The target is a RadC-like JAB domain-containing protein from Sphingomonadaceae: MPLLDSTQFLLLNDEWTPIHRVSADDDWREVVHELLQHDSQWLVIEQQRFDDQSPAPRWADIRFSRAISRRLRPIEVKLADHVIQGRGHHFSFRAAGLL

The starting binder is an antibody Fv: VH: QVQLVQSGAEVKKPGASVKVSCKASGYNFILGGSHWVRQAPGQGLEWMGYILPKKGNTKYAQNFQDRVTMTRDTSISTAYMELSRLRSDDTAVYYCARGVGPVIALFFEYWGQGTTVTVSS VL: DIVMSQSPSSLSASVGDRVTITCKSSQSLYKSNLSLNLLAWYQQKPGKSPKLLIYWASTLQSGVPDRFSGSGSGTDFTLTISSLQPEDFATYYCQQAYNGSTFGQGTKLEIK

In silico complex, binder last:
């Protein structure tokens, strides 16, 4: 997880409608429990850049995105997007072709 | 560039139906709902309903429940809104609207240019 | 359906003024499972489609000037323009996205 940034997981249904939010500080087992309990098949990483700095992706953000994707694969949940917020702007991994 | 382009203006008589189209480009049409909002002259915005393009599920505002039908054709990335049994107070500009992406999908980030429907006896 | 009530229905203000517009819903718009208020604010100029300003009650849409801000929770919400500019002449609408959607009646802002 990128250092000092605030990160949450947004759980989505098949129509990409948000149905639940879980802190990334929670145990991964709790995240999996919420995914299964809500029948969630899509997940978004929501990241607020520390001190409202630039949302441009850093290497640590890319590694984190990939790690979450790997952890989701065995339970057949997909990463819909990874969004970084900062300075009144956002960066979307999906819009940039990184997903 | 995300764009929503609507069909042209319509003039109709009371009792007729109108079908407005909304062609989407610049994003994945299947992800997220297509909403319809109308605005009568000098009036506020009135939400009519949505269609979820993947499965075709719809939700309609109570006032339109028995007169509106929303459909889509995913092969041409187009949503449709049909309003039947038209009355003079259905005269309005009809917009399609949507959010693109999972964070903003419940809100109307993008709007079509509007389609003027005039119902006159 | 959830009823959305805006006030005032119209107001006049001068360039540089601080302006507030309120929106009240008939039901709470807070979804605890999302930890979010499902409310947005739009600006509409005559003859134009609406423009999204604020979503999730307080998140500023990309490209919107930071003089716009949103606050509130539950049933009571406020849009604030901290220093009014000539281009802010418009009608403003709140929208609930908690269950389907509903717009407020609108607030017409006129620049003196």
């Amino acid at each position: 997880m990128p250092l000092l940034d605030s990160t949450q997981f947004l759980l989505l249904n098949d129509e990409w409608t948000p149905i639940h939010r879980v802190s990334a500080d929670d145990d991964w087992r709790e995240v999996v429990h919420e995914l299964l309990q809500h029948d969630s098949q899509w997940l978004v990483i929501e990241q607020q850049r520390f001190d409202d700095q630039s949302p441009a992706p850093r290497w640590a953000d890319i590694r984190f995105s990939r790690a979450i994707s790997r952890r989701l694969r065995p339970i057949e949940v997909k990463l819909a997007d990874h969004v970084i917020q900062g300075r009144g702007h956002h960066f979307s991994f999906r819009a940039a072709g990184l997903l | 560039q995300v764009q929503l382009v609507q069909s042209g203006a319509e003039v109709k008589k009371p009792g007729a139906s109108v079908k407005v189209s909304c062609k989407a480009s610049g994003y994945n049409f299947i992800l997220g709902g297509s909403h319809w909002v109308r605005q009568a002259p000098g009036q506020g915005l009135e939400w009519m309903g949505y269609i979820l393009p993947k499965k075709g599920n719809t939700k309609y505002a109570q006032n339109f429940q028995d007169r509106v039908t929303m459909t889509r054709d995913t092969s041409i990335s187009t949503a449709y809104m049909e309003l039947s049994r038209l009355r003079s107070d259905d005269t309005a500009v009809y917009y399609c609207a949507r959010g693109v992406g999972p964070v903003i999908a419940l809100f109307f980030e993008y709007w079509g240019q509007g389609t003027t429907v005039t119902v006159s006896s | 359906d959830i009823v959305m009530s805006q006030s005032p229905s119209s107001l006049s203000a001068s360039v540089g003024d601080r302006v507030t517009i309120t929106c009240k819903s008939s039901q709470s718009l807070y979804k605890s499972n999302l930890s979010l208020n499902l409310l947005a604010w739009y600006q509409q100029k005559p003859g134009k489609s609406p423009k999204l300003l604020i979503y999730w009650a307080s998140t500023l849409q990309s490209g919107v000037p930071d003089r716009f801000s949103g606050s509130g929770s539950g049933t009571d919400f406020t849009l604030t323009i901290s220093s009014l500019q000539p281009e802010d002449f418009a009608t403003y609408y709140c929208q609930q996205a908690y269950n389907g959607s509903t717009f407020g009646q609108g607030t017409k802002l006129e620049i003196k």

Binder residues carry the prefix VH or VL, and all others are the target's. Numbering runs sequentially along each chain. The structures are computed, and every verdict on binding is a prediction from a modeled interface, not a measurement.

The site spans several strands and a loop bearing acidic D14 and E15, then W16 and P18. At the start, VH L31 lies against W16, VH P102 nestles among L12, W16, V44, A80 and D81, and CDR-L1 follows P18 through R21. Each trial mutates the best design so far, called the reference.

## Trial 1

What happens to binding with VH G32Y + VH K55Y + VL L34I? It likely goes down. In the reference, both VH residues skim the acidic loop, while VL L34 rests on P18, I19 and H20. The variant cannot be placed reliably, so contacts cannot single out a culprit.

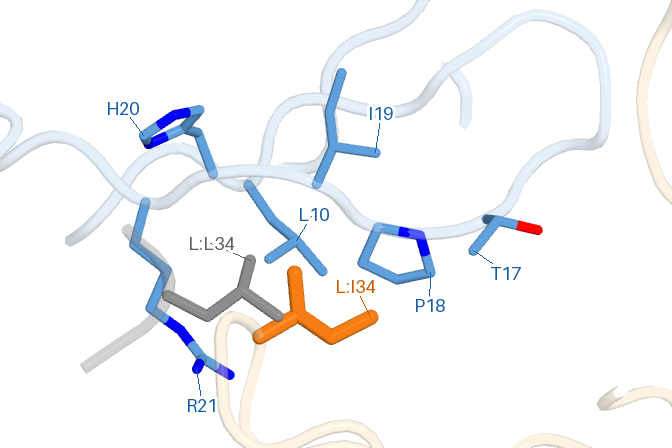
VL L34I is shown near P18 through R21, with the old side chain gray, the new one orange and target residues blue. Here and below, any dashes link polar atoms that lie close in one sampled model; the text follows the consensus of the predictions, so the two can differ.

## Trial 2

Does VL L36N leave affinity unchanged? No, predicted affinity rises sharply, and this becomes the reference. Leucine presses against R21, whereas asparagine only grazes it, and VH K54 gains contact with E15. A smaller, polar residue may be a better neighbor for the charged arginine.

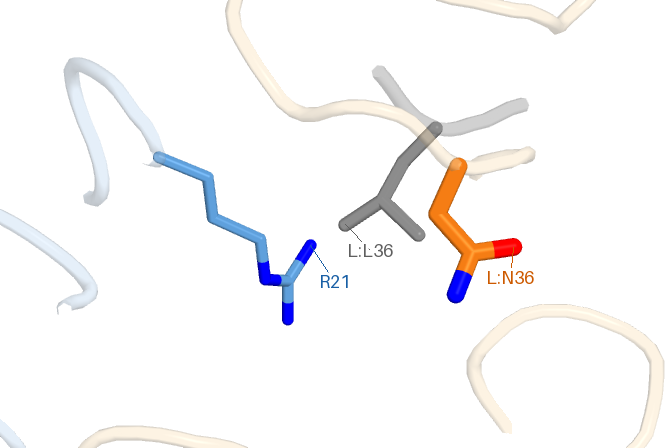
VL L36N is shown beside R21.

## Trial 3

Would you expect VH K55N to improve, impair or maintain binding? It likely impairs it. Lysine forms a salt bridge with D14, while asparagine offers only a hydrogen bond to E15, and VH K54 loses its packing there. Positive charge seems to matter at this CDR-H2 position.

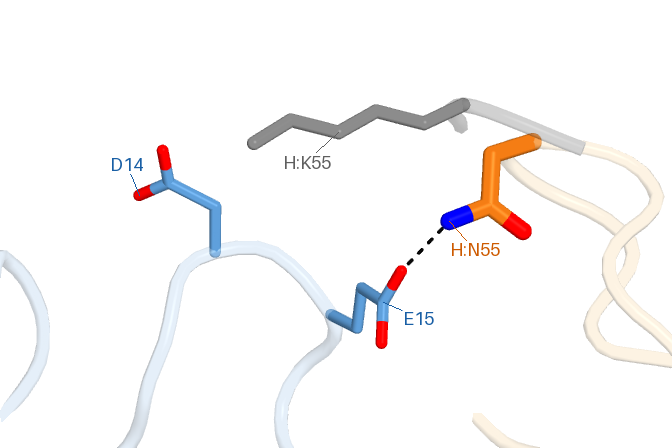
VH K55N is shown with D14 and E15.

## Trial 4

Does VL N36W reduce binding? Yes, the predicted loss is large. Asparagine just brushes R21, and the tryptophan variant has no trustworthy pose. Since leucine also fares worse than asparagine, this spot probably disfavors hydrophobic bulk.

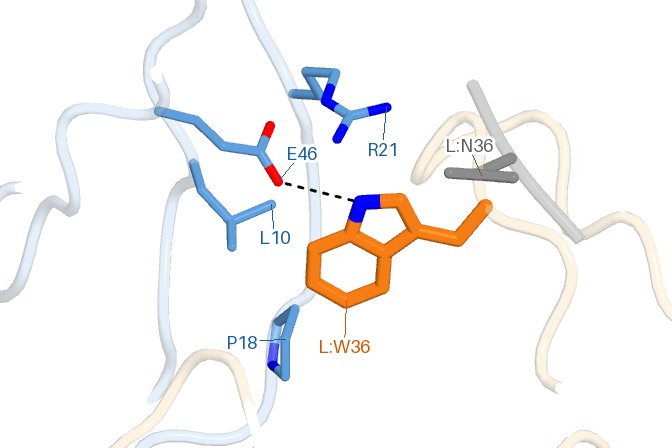
VL N36W is shown with L10, P18, R21 and E46.

## Trial 5

Could VH L52H + VL N33D + VL S62P give a tighter hold? No, the modeled hold is looser. Histidine adds a hydrogen bond to the E15 backbone, and proline settles against H90. Aspartate bonds to H20 but loses asparagine's hydrogen bond to the I19 backbone, plausibly because it lacks a donor. No mutation is isolated, but added contacts evidently do not guarantee a gain.

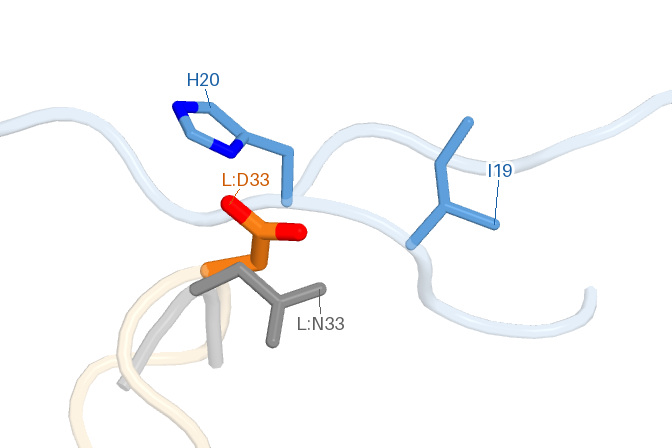
VL N33D is shown beside I19 and H20.

## Trial 6

After VH G101S, how well does the antibody bind? Probably better than before, so the serine is carried forward. Glycine only skims W16, and serine makes no lasting target contact, so contacts do not explain the gain. Replacing a flexible glycine might steady CDR-H3.

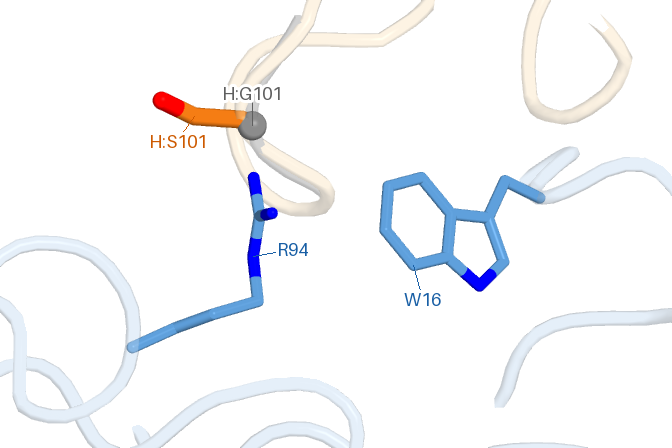
VH G101S is shown with W16 and R94.

## Trial 7

What happens to binding with VH L31K? It likely stays put, and the reference stands. Lysine keeps this CDR-H1 position against W16, reaches W42, and adds a salt bridge and hydrogen bond with D14. Meanwhile VH P102 loses its packing against V44, which may offset those gains.

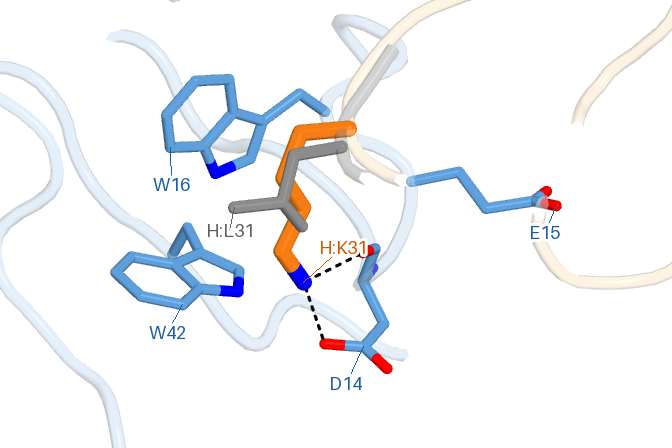
VH L31K is shown with D14, E15, W16 and W42.

## Trial 8

Does VL L60I leave affinity intact? Yes, predicted affinity is about the same, and the reference keeps its leucine. That CDR-L2 residue lies against G88 and bonds to H90 through its own backbone, while isoleucine merely grazes Q85. These contacts appear to contribute little.

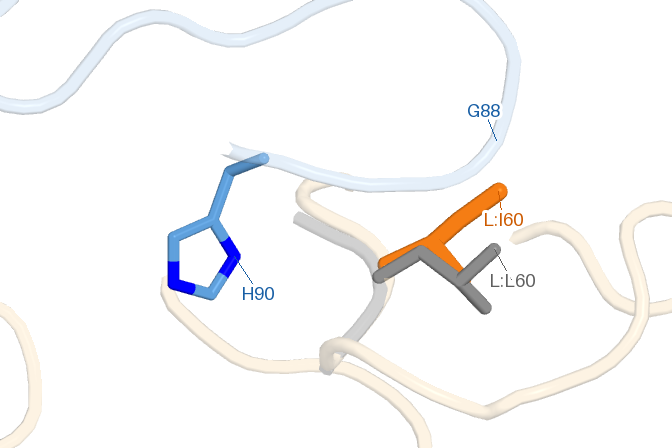
VL L60I is shown near G88 and H90.

## Trial 9

Is VH K55R + VH I104S + VL S35Q likely to improve, impair or maintain binding? It likely improves it, and all three mutations enter the reference. Lysine by now only brushes D14 and E15, whereas arginine's broad charged tip forms salt bridges with both. The glutamine reaches farther than VL S35, hydrogen bonding to Q8 and the R21 backbone, and VH L31 gains contact with W42. VH position 104 has no stable contact before or after. The new polar bonds are a plausible cause, though the credit cannot be divided.

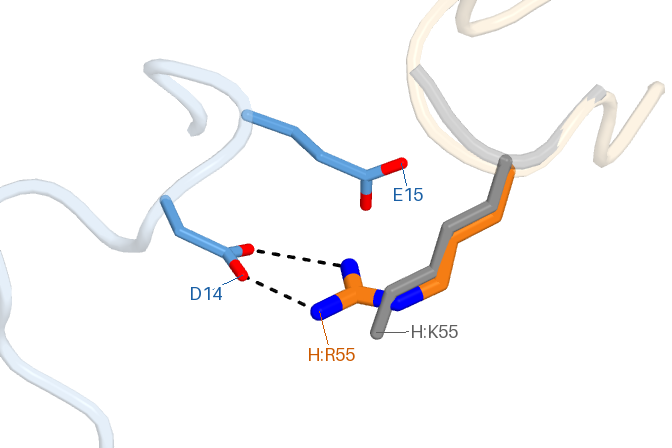
VH K55R is shown with D14 and E15.

## Trial 10

Does VH L31Y reduce binding? No, binding is expected to hold, and the reference is unchanged. Tyrosine covers W16 and W42 as leucine does, and also meets D14. In CDR-H3, VH V103 gains E46 while VH P102 loses V44, perhaps an even trade.

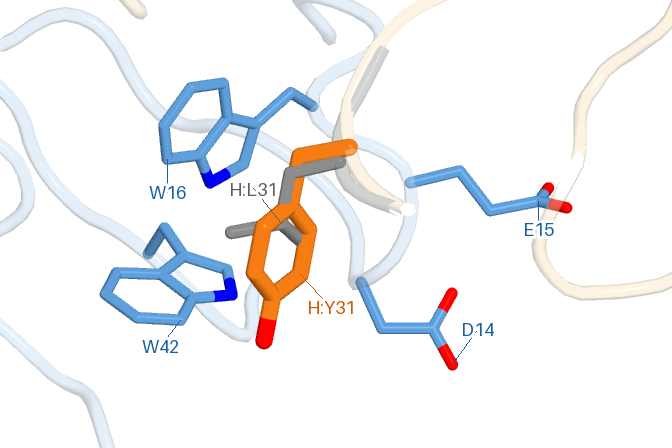
VH L31Y is shown with D14, E15, W16 and W42.

## Trial 11

Could VH V100E + VH S101I + VL L34Q tighten the hold? No, the predicted hold is far looser. Both original VH residues touch W16 lightly, while VL L34 fits against P18, I19 and H20. Polar glutamine may suit that patch poorly, but with three mutations and no dependable pose, this remains a guess.

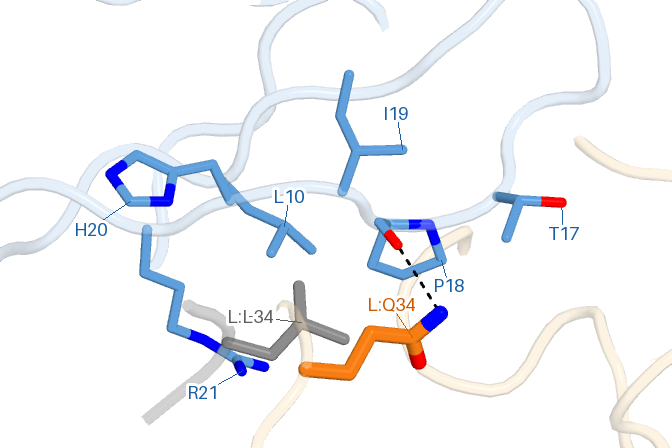
VL L34Q is shown with L10 and T17 through R21.

## Trial 12

After VH L31I + VH R55H + VH S101T, how well does the antibody bind? Probably much less well. Isoleucine keeps W16 but loses W42, and threonine, like serine, hardly meets W16. Histidine, shorter and mostly neutral, replaces two salt bridges with a hydrogen bond to D14 and packing against E15. Lost charge is a reasonable suspect, consistent with VH K55N.

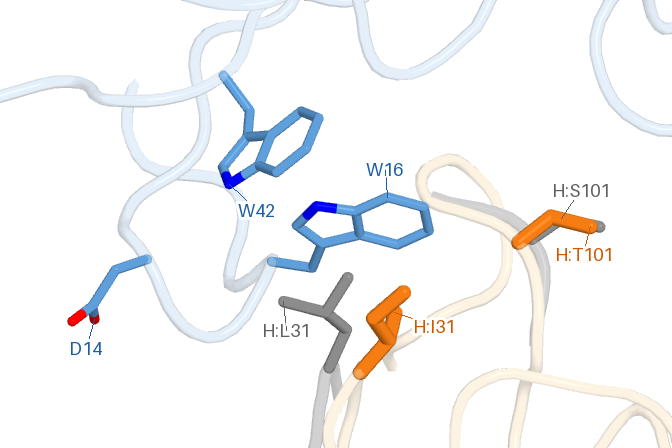
VH L31I + VH S101T are shown with D14, W16 and W42.

## Trial 13

What happens to binding with VH P102R? It likely falls steeply. Proline tucks among W16, V44, A80 and D81, whereas arginine lies against V83 and H90, hydrogen bonding to the latter. The original niche probably cannot house a long, charged side chain.

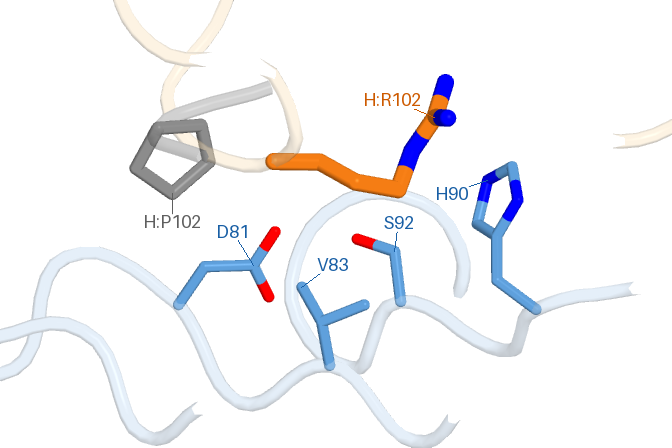
VH P102R is shown near D81, V83, H90 and S92, with the old binder laid onto the new pose.

## Trial 14

Does VH K54Y + VH R55L + VH V103F leave affinity intact? No, predicted affinity drops heavily. The mutations remove both positive charges paired with D14 and E15, and enlarge the valine resting on V44. No reliable pose emerges, so lost attraction and crowding are only possible explanations.

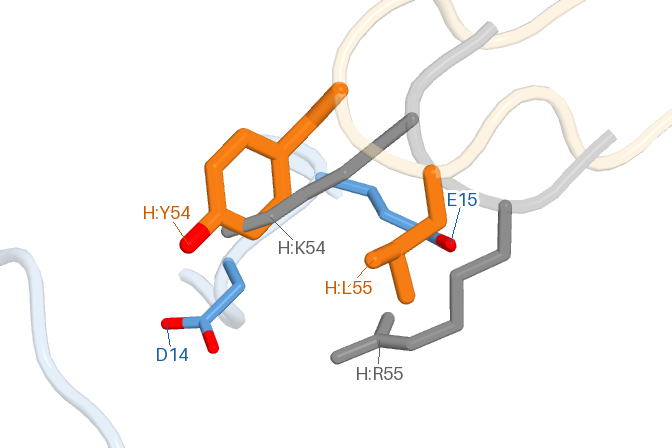
VH K54Y + VH R55L are shown with D14 and E15.

## Trial 15

Would VH K54H improve, impair or maintain binding? It likely maintains it, and the reference stays. Histidine keeps contact with E15 but gives up the salt bridge to D14, and VH L31 slips off W42. This charge seems dispensable, at least while VH R55 is present.

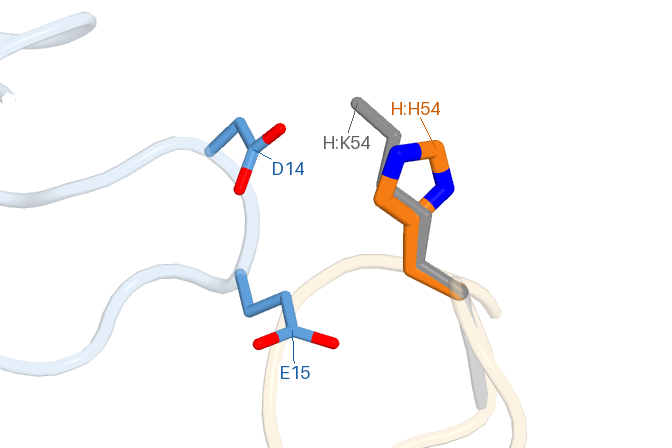
VH K54H is shown with D14 and E15.

## What the target wants

The best design is that of trial 9, predicted to bind far better than the start. It carries VH K55R + VH G101S + VH I104S + VL S35Q + VL L36N: VH: QVQLVQSGAEVKKPGASVKVSCKASGYNFILGGSHWVRQAPGQGLEWMGYILPKRGNTKYAQNFQDRVTMTRDTSISTAYMELSRLRSDDTAVYYCARGVSPVSALFFEYWGQGTTVTVSS VL: DIVMSQSPSSLSASVGDRVTITCKSSQSLYKSNLQNNLLAWYQQKPGKSPKLLIYWASTLQSGVPDRFSGSGSGTDFTLTISSLQPEDFATYYCQQAYNGSTFGQGTKLEIK

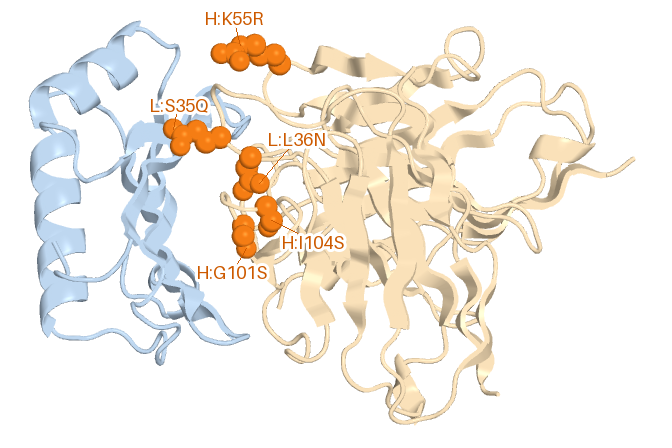
The final complex is shown with the target pale blue, the binder pale orange and side chains that differ from the start as orange spheres.

The predictions favor a positive side chain at VH 55 facing D14 and E15, compact proline at VH 102 against W16 and V44, and serine over glycine at VH 101. Along P18 through R21, they favor small, polar asparagine at VL 36. The best design also packs with VL L34 and hydrogen bonds through VL N33 and VL Q35, though none of these is tested alone.

The predictions tolerate lysine or tyrosine at VH 31, histidine at VH 54 and isoleucine at VL 60. They argue against neutralizing VH 55, putting arginine at VH 102, or placing hydrophobic bulk at VL 36 beside R21.